# Mutations in a minibinder against a glycolipid-binding domain-containing protein

The target was a glycolipid-binding domain-containing protein from Pseudomonadota.

Target sequence: MQTVASILWRRLDAPGHDACRLERNASAWQLDGAAVFRLEDGRIGQLHYRVRCDLHWHTQWGTVRGWLGGSAIDLAIARDARGHWKLNDEAVPDLSHCTDLDLGFTPATNLLQLRRLNLAKGEGADAPAAWVDLDGGGVLSELMQRYERTADDAYAYEAKRFDYAATLRVTQDGFVRDYPGLWSAEA

Starting binder sequence: MDDDRKLPGGYTREELKELLREALALPEDEQEDAIMSIFMQLWGASDITAKESEKIFMEILEEVRREQ

Predicted starting complex, target first:
């Protein structure tokens, strides 16, 4: 795979950093990244993640490997051709309307969602995602999100489940550069 | 002989062998990523466990390697 872009983030609400590459080949796009951070409860996490999409930005699979506190993290996530999701060897029902994987511990996966939606200025769309929750060793569930493109580099973003609404700013490649209160890209 | 039989996930044996031949023809430092991606698609499209999928996958990968 060839590297198209890379980015480094600092967490704003806790100690942490995240670095990610956007990669491509003739048939796929891929995120390849790593996050280190401390959660509010004091646990330290060290995670490597990959997310593979087809050329239309539909998620094919994702992996998360590393550790969080005293626990190993080893997640394999797949979306089949019919839109069915599984986490490790367990089918996860009621996610067939979700096309995108959202790794909740990193701002990296928003790029995939924005590339898939391909919004014109002034357009908005709902973006239900298969969202990874690391509590309990990993759970995959629906996160309803909404994006509206307000400028060439800006999106109004909403996730009502978390009572969060803000303007996200993005790089030319579509990585989130400014995720208010949560992450900021480092120069 | 049985290269047209469907494997778990809907691949024929020959389809999987062709994908693996292409992966093994890549530069050495790119082969692991390509092989992993093929496995993830096989497992992801199947209703059997990762352990069962890996067993089938490794058998076929070794067969392709012996052909090389």
């Amino acid at each position: 795979m060839q590297t198209v872009a890379s980015i480094l983030w600092r967490r704003l609400d806790a100690p942490g950093h995240d670095a990610c590459r956007l990669e491509r080949n003739a048939s796929a796009w891929q995120l390849d990244g790593a996050a280190v951070f401390r959660l509010e409860d004091g646990r330290i996490g060290q995670l490597h993640y990959r997310v593979r999409c087809d050329l239309h930005w539909h998620t094919q699979w994702g992996t998360v490997r590393g550790w969080l506190g005293g626990s190993a993290i080893d997640l394999a996530i797949a979306r089949d051709a019919r839109g069915h999701w599984k986490l490790n060897d367990e089918a996860v029902p009621d996610l067939s309307h979700c096309t995108d994987l959202d790794l909740g511990f990193t701002p990296a996966t928003n790029l995939l969602q924005l590339r898939r939606l391909n919004l014109a200025k002034g357009e908005g769309a709902d973006a239900p995602a298969a969202w990874v929750d690391l509590d309990g060793g990993g759970v995959l569930s629906e996160l309803m999100q909404r994006y509206e493109r307000t400028a060439d580099d800006a999106y109004a973003y909403e996730a009502k489940r978390f009572d969060y609404a803000a303007t996200l700013r993005v790089t030319q490649d579509g990585f989130v550069r400014d995720y208010p209160g949560l992450w900021s890209a480092e120069a | 002989m049985d290269d047209d039989r469907k494997l778990p996930g809907g691949y024929t044996r020959e389809e999987l062998k062709e994908l693996l031949r292409e992966a093994l023809a890549l530069p050495e430092d790119e082969q692991e990523d390509a092989i992993m991606s093929i496995f993830m698609q096989l497992w992801g499209a199947s209703d059997i466990t990762a352990k069962e999928s890996e067993k089938i996958f490794m058998e076929i990968l070794e067969e392709v390697r012996r052909e090389q």

All structures and binding outcomes here were predicted from models of the complex, and none was measured.

## Variant 1: T49→N

Predicted binding after T49→N was on par with that of the starting binder, which remained the working design. Threonine and asparagine, both small and polar, each rested against target D89 from this loop position. Binder D33 lost its salt bridge to target R50 at no evident cost.

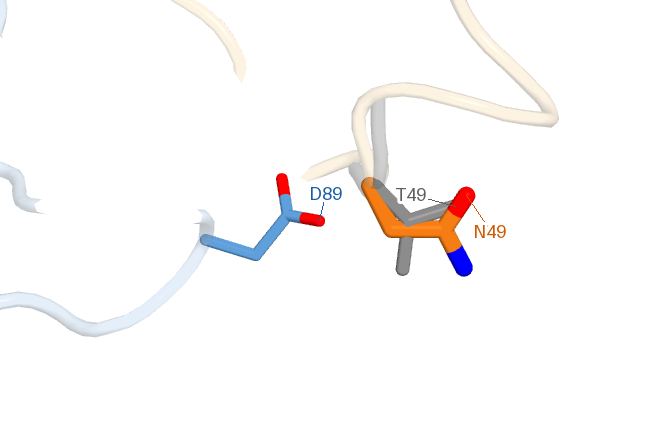
T49→N beside target D89, with the old side chain in gray, the new one in orange and the target residue in blue. Each close-up shows one of several predicted models, with close polar atoms joined by dashes; the text counts only contacts that most of the models share.

## Variant 2: A50→M

A50→M was predicted to strengthen binding and entered the working design. In binder helix 3, both alanine and methionine hydrogen-bonded to target D89 through the backbone. Methionine offered more nonpolar surface but made no new steady contact, so the contacts did not explain the gain.

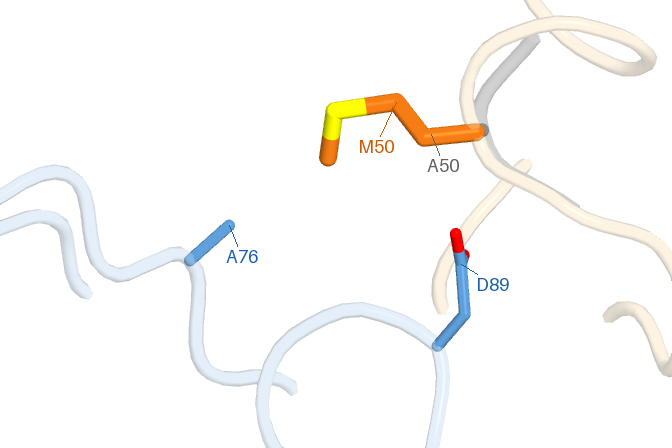
A50→M with target A76 and D89.

## Variant 3: M36→Y

Next came M36→Y, which improved modelled binding and was kept. On binder helix 2, methionine had lain against target R50 and W61. Tyrosine preserved those contacts and added a hydrogen bond to target R65, while binder S37 gained packing and a hydrogen bond with target W61. An aromatic ring with a polar tip plausibly suited this patch of tryptophan and arginines.

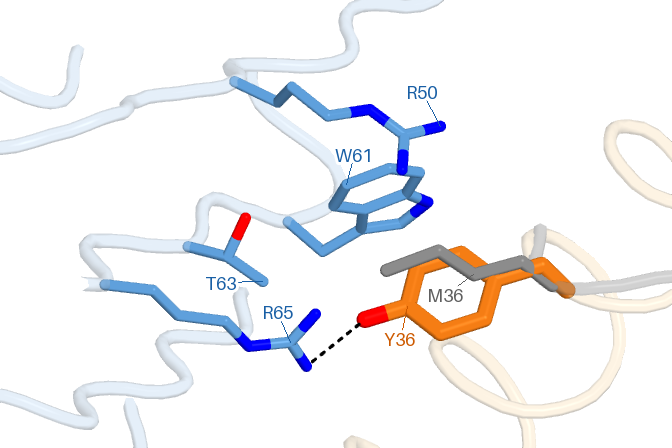
M36→Y among target R50, W61, T63 and R65.

## Variant 4: Y36→E

Computed binding after Y36→E was about level with that of the working design, so tyrosine stayed. Glutamate replaced the ring's packing and its hydrogen bond to target R65 with a salt bridge to target R50. Binder D33 lost its own bridge to that arginine, and binder S37 its hydrogen bond to target R52. The new charge pair may have offset these losses.

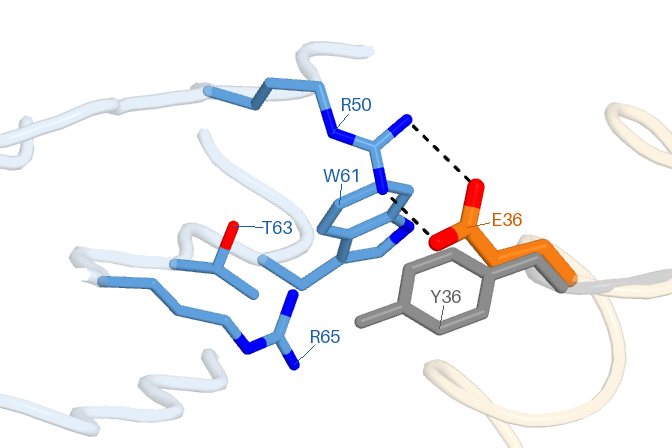
Y36→E with target R50, W61, T63 and R65.

## Variant 5: D4→N

The prediction for D4→N was essentially unchanged binding, and it was not kept. Neither residue at this binder loop position made steady contact with the target. The hydrogen bond from binder Y36 to target R65 disappeared, suggesting that tyrosine's advantage did not rest on that bond alone.

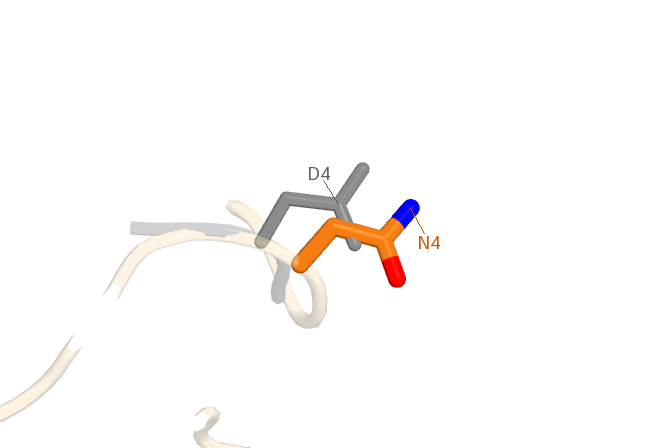
D4→N, with no target residue near enough to draw.

## Variant 6: S37→W

S37→W, which made predicted binding far worse, was discarded. The helix 2 serine had hydrogen-bonded to target R52 and W61, whereas tryptophan only leaned against them. Binder D33 also lost contact with target M1, binder Y36 its hydrogen bond to target R65, and binder W43 its contact with target N88. The bulky ring probably unsettled a closely fitted part of the helix.

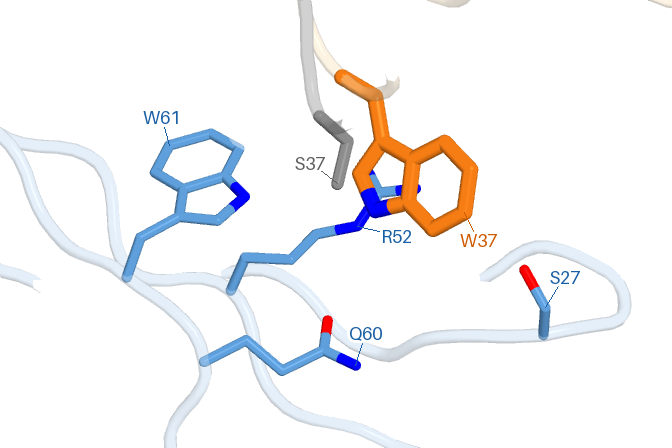
S37→W with target S27, R52, Q60 and W61.

## Variant 7: M40→V

Modelled binding after M40→V was far worse than that of the working design, which kept methionine. Valine retained the contact with target W61 and added target A78, but the rest of helix 2 rearranged its contacts. Binder D33 traded target M1 and the salt bridge to target R52 for a hydrogen bond to target Q30. Binder Y36 traded its bond to target R65 for packing against target T63. A short, β-branched residue, less favorable in a helix, may have changed how the helix sat.

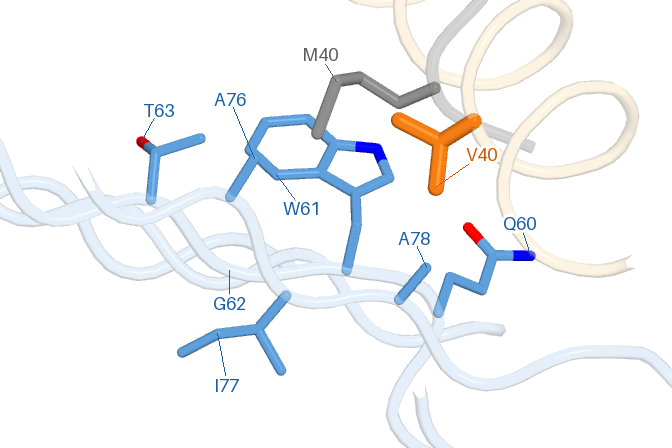
M40→V with nearby target residues, including W61, T63 and A78.

## Variant 8: K17→R, Q41→R and K51→E

Together, K17→R, Q41→R and K51→E were expected to leave binding unchanged, and none was carried forward. Binder positions 17 (helix 1) and 51 (helix 3) had no steady target contact before or after. At position 41 in helix 2, arginine only grazed target Q60 and W61, as glutamine had. Binder D33 lost contact with target M1 without apparent penalty.

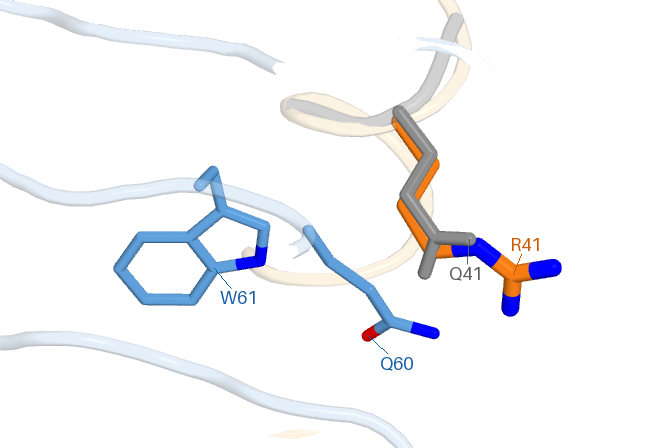
Q41→R beside target Q60 and W61.

## Variant 9: A45→Y

Then came A45→Y, which greatly worsened computed binding and was dropped. Alanine, at the end of binder helix 2, had only brushed target D80. Tyrosine pressed against target D80 and A81, and binder W43 gained target I77, but binder S37 lost its packing and hydrogen bond with target W61. Making room for the ring may have levered the helix out of position.

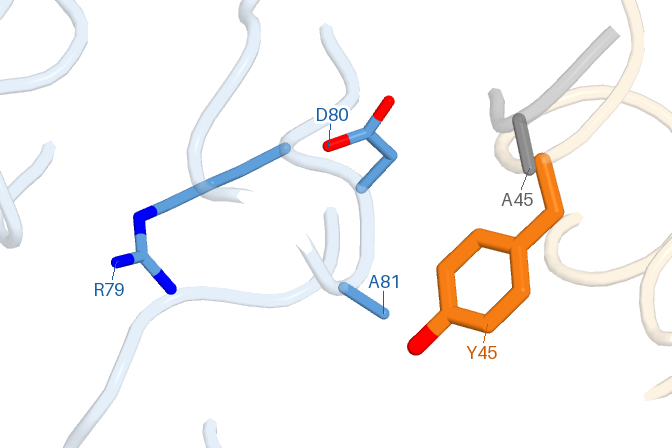
A45→Y with target R79, D80 and A81.

## Variant 10: Y36→E, I38→V and M50→A

Predicted binding after Y36→E, I38→V and M50→A fell below that of the working design, and the set was rejected. Binder E36 formed salt bridges with target R50 and R65 in place of tyrosine's contacts. Position 38 in helix 2 still had no steady partner, and position 50 kept its backbone bond to target D89.

Binder D33 lost target M1 and its bridge to target R52, and approached the like charge of target D32. Binder S37 lost its hydrogen bond to target W61, although binder M40 and W43 gained target T63 and I77, respectively. Charge repulsion or the reversal of A50→M could have contributed, but neither was isolated here.

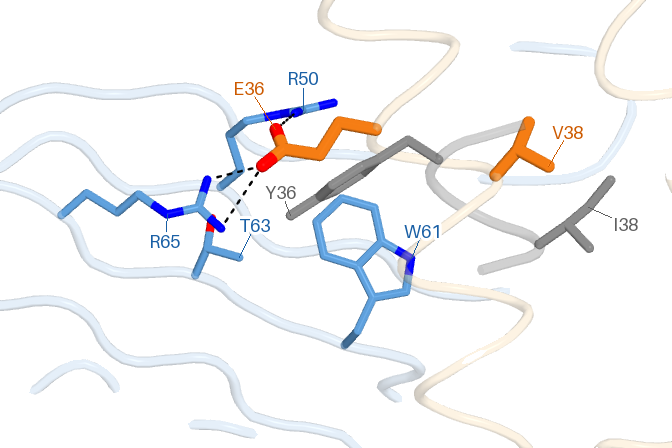
Y36→E and I38→V with target R50, W61, T63 and R65.

## Variant 11: E59→P

The models suggested that E59→P left binding about the same, and the working design stood. Neither residue at this helix 3 position engaged the target steadily. Proline usually disrupts helices, but any such effect did not show in the outcome.

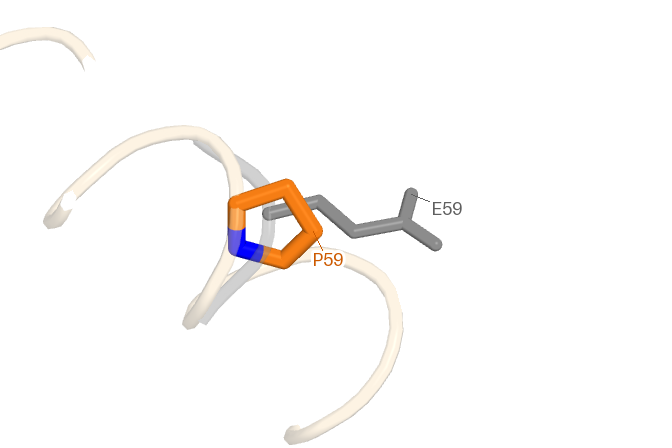
E59→P, with no target residue close enough to show.

## Variant 12: S37→W, M40→L and S46→Y

The combination of S37→W, M40→L and S46→Y, which made predicted binding far worse, was abandoned. In helix 2, binder S37 had bonded to target R52 and W61, and binder M40 had lain against target W61. The backbone of binder loop residue S46 had bonded to target K86. The variant could not be placed reliably on the target, so its contacts were unknown. S37→W had been very damaging alone and may have sufficed, leaving the other mutations unjudged.

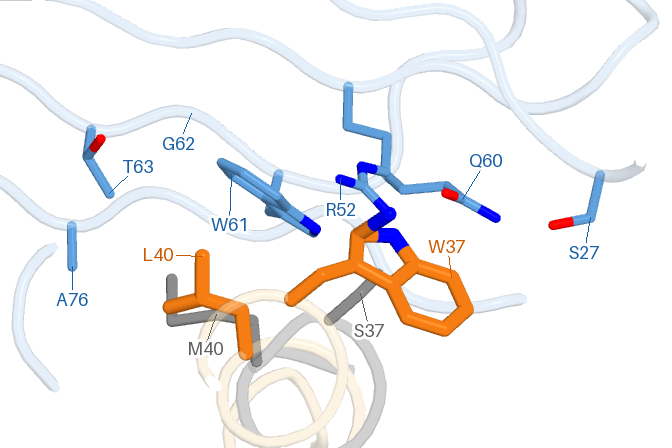
S37→W and M40→L with target residues including R52, Q60, W61 and T63.

## Variant 13: D33→N, M40→H and I48→V

Computed binding after D33→N, M40→H and I48→V was worse than that of the working design, so none was kept. In helix 2, binder D33 had touched target M1 and formed salt bridges with target R50 and R52, while neutral asparagine only hydrogen-bonded to target Q30. Binder H40 kept target W61 and added packing with target T63 and a hydrogen bond to target R65. Loop position 48 still skimmed target K86 and D89.

Elsewhere, binder E32 paired with target R50 and binder Y36 engaged target T63, while binder S37 lost its bond to target W61 and binder W43 its contact with target N88. Removing an acid beside the arginines, or replacing the nonpolar methionine, could each have outweighed the new contacts.

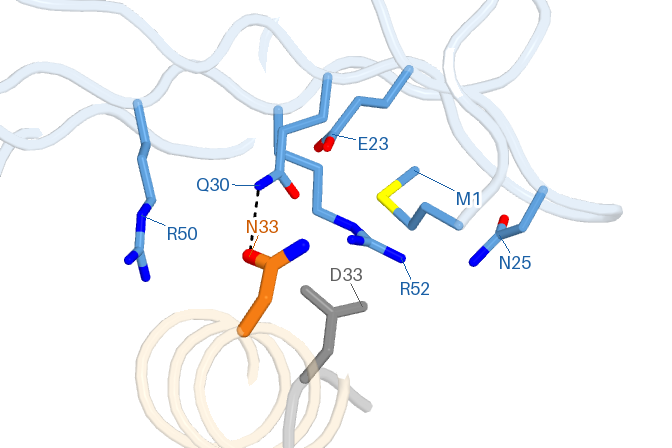
D33→N with target residues including M1, Q30, R50 and R52.

## Variant 14: E62→A

E62→A was predicted to make little difference to binding and was not adopted. Neither glutamate nor alanine at this helix 3 position held a target contact, so the charge appeared dispensable.

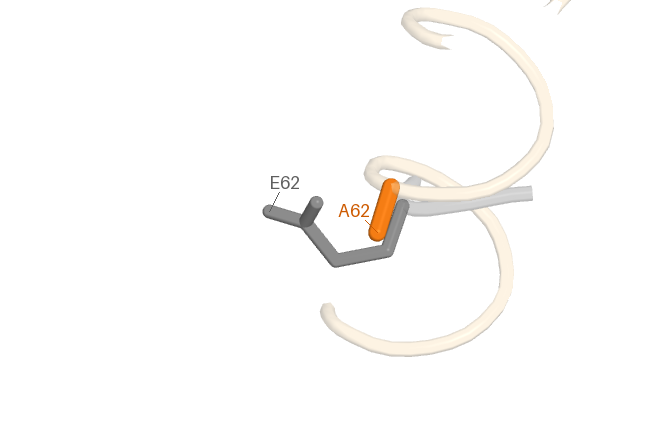
E62→A, with no target residue within drawing range.

## Variant 15: R5→E, L42→F and E59→P

Next were R5→E, L42→F and E59→P, which together improved modelled binding and joined the working design. Binder positions 5 (loop), 42 (helix 2) and 59 (helix 3) lacked steady target contacts before and after, so their contacts offered no explanation. E59→P had been neutral alone, pointing to the other mutations or to the combination. A change in the binder's charge or internal packing was one possibility.

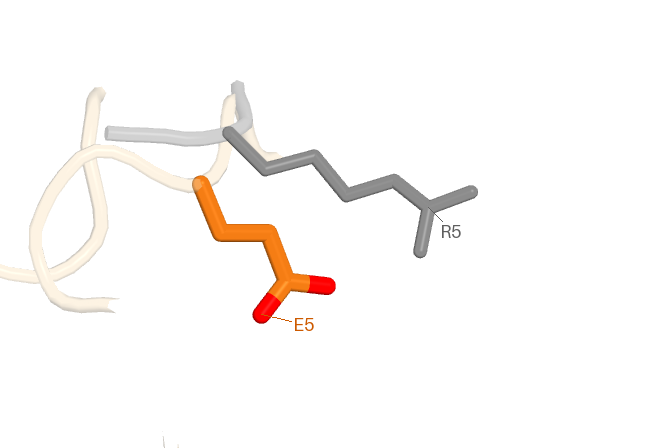
R5→E, with no target residue near enough to appear.

## Variant 16: Y36→E

Predicted binding after Y36→E roughly matched that of the updated working design, and tyrosine was retained. Glutamate again exchanged packing with target R50 and W61, and the hydrogen bond to target R65, for a salt bridge to target R50. This arginine-rich patch seemed to accept an acid about as readily as a polar aromatic.

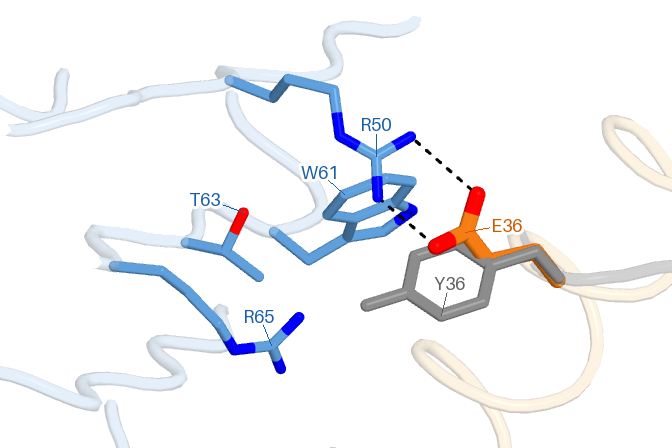
Y36→E beside target R50, W61, T63 and R65.

## Variant 17: G44→Y

G44→Y was expected to weaken binding greatly and was rejected. Glycine, late in binder helix 2, had made only glancing contact with target A78, D80 and K86. Tyrosine lay against target D80, H84 and K86 and hydrogen-bonded to the backbone of target H84, while binder Y36 gained target T63. However, binder D33 lost its bridge to target R52, and binder S37 and Q41 lost their packing with target W61 and Q60, respectively. Having no side chain here probably let the helix sit close.

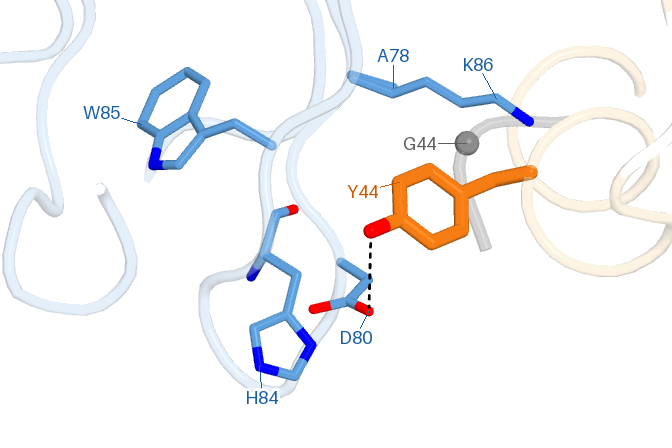
G44→Y with target A78, D80, H84, W85 and K86.

## Variant 18: E30→S, G44→S and A45→K

The set E30→S, G44→S and A45→K, which sharply worsened computed binding, was not kept. All lay in binder helix 2, where position 30 had no steady target contact either way. Binder S44 met target W61 instead of glycine's former neighbors, and binder K45 lost alanine's light touch on target D80. Binder W43 gained target I77, but binder S37 lost target W61 and binder Q41 its packing with target Q60. This suggested a displaced helix, consistent with the earlier enlargements at 44 and 45, though no single mutation could be blamed.

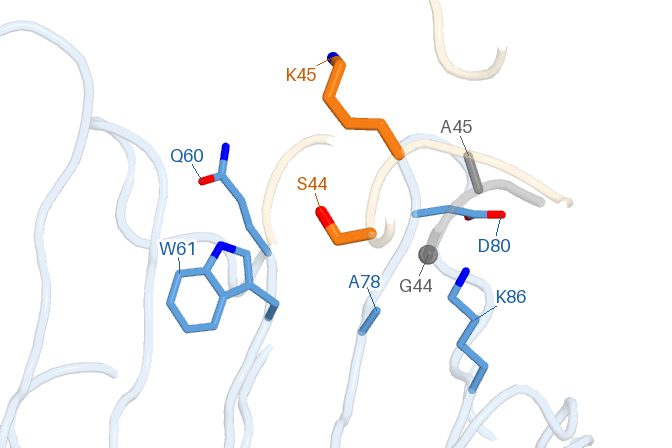
G44→S and A45→K with target Q60, W61, A78, D80 and K86.

## The final design

The best design was variant 15, carrying R5→E, M36→Y, L42→F, A50→M and E59→P. Its predicted binding was far better than that of the starting binder, and its interface was modelled with confidence.

Final binder sequence: MDDDEKLPGGYTREELKELLREALALPEDEQEDAIYSIFMQFWGASDITMKESEKIFMPILEEVRREQ

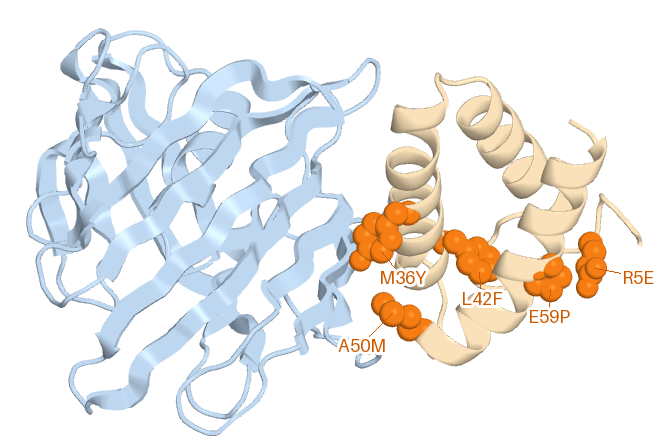
The final complex, with the target in pale blue, the binder in pale orange and side chains that differ from the start as orange spheres.

## What the predictions favored

Binder helix 2 carried most of the interface. The predictions favored tyrosine at 36 against target R50, W61 and R65, with glutamate about as good. They preferred small, polar serine at 37 and flexible, nonpolar methionine at 40, both against target W61. The best design also kept an acid at 33, paired with target R52, and glutamine at 41, bonded to target Q60, though neither was mutated alone.

Further along, binder W43 lay against target A76, A78 and K86 and hydrogen-bonded to target K86 and D89; this large aromatic was never varied. The backbones of binder S46 and M50 bonded to target K86 and D89, respectively. Methionine was favored over alanine at 50, while threonine or asparagine served at 49.

The predictions argued against tryptophan at binder position 37, valine at 40, and bulky replacements for G44 or A45. Several of these added local contacts while others were lost along the helix. The favored binder kept small residues at 37, 44 and 45, apparently allowing all of helix 2 to stay seated on the target.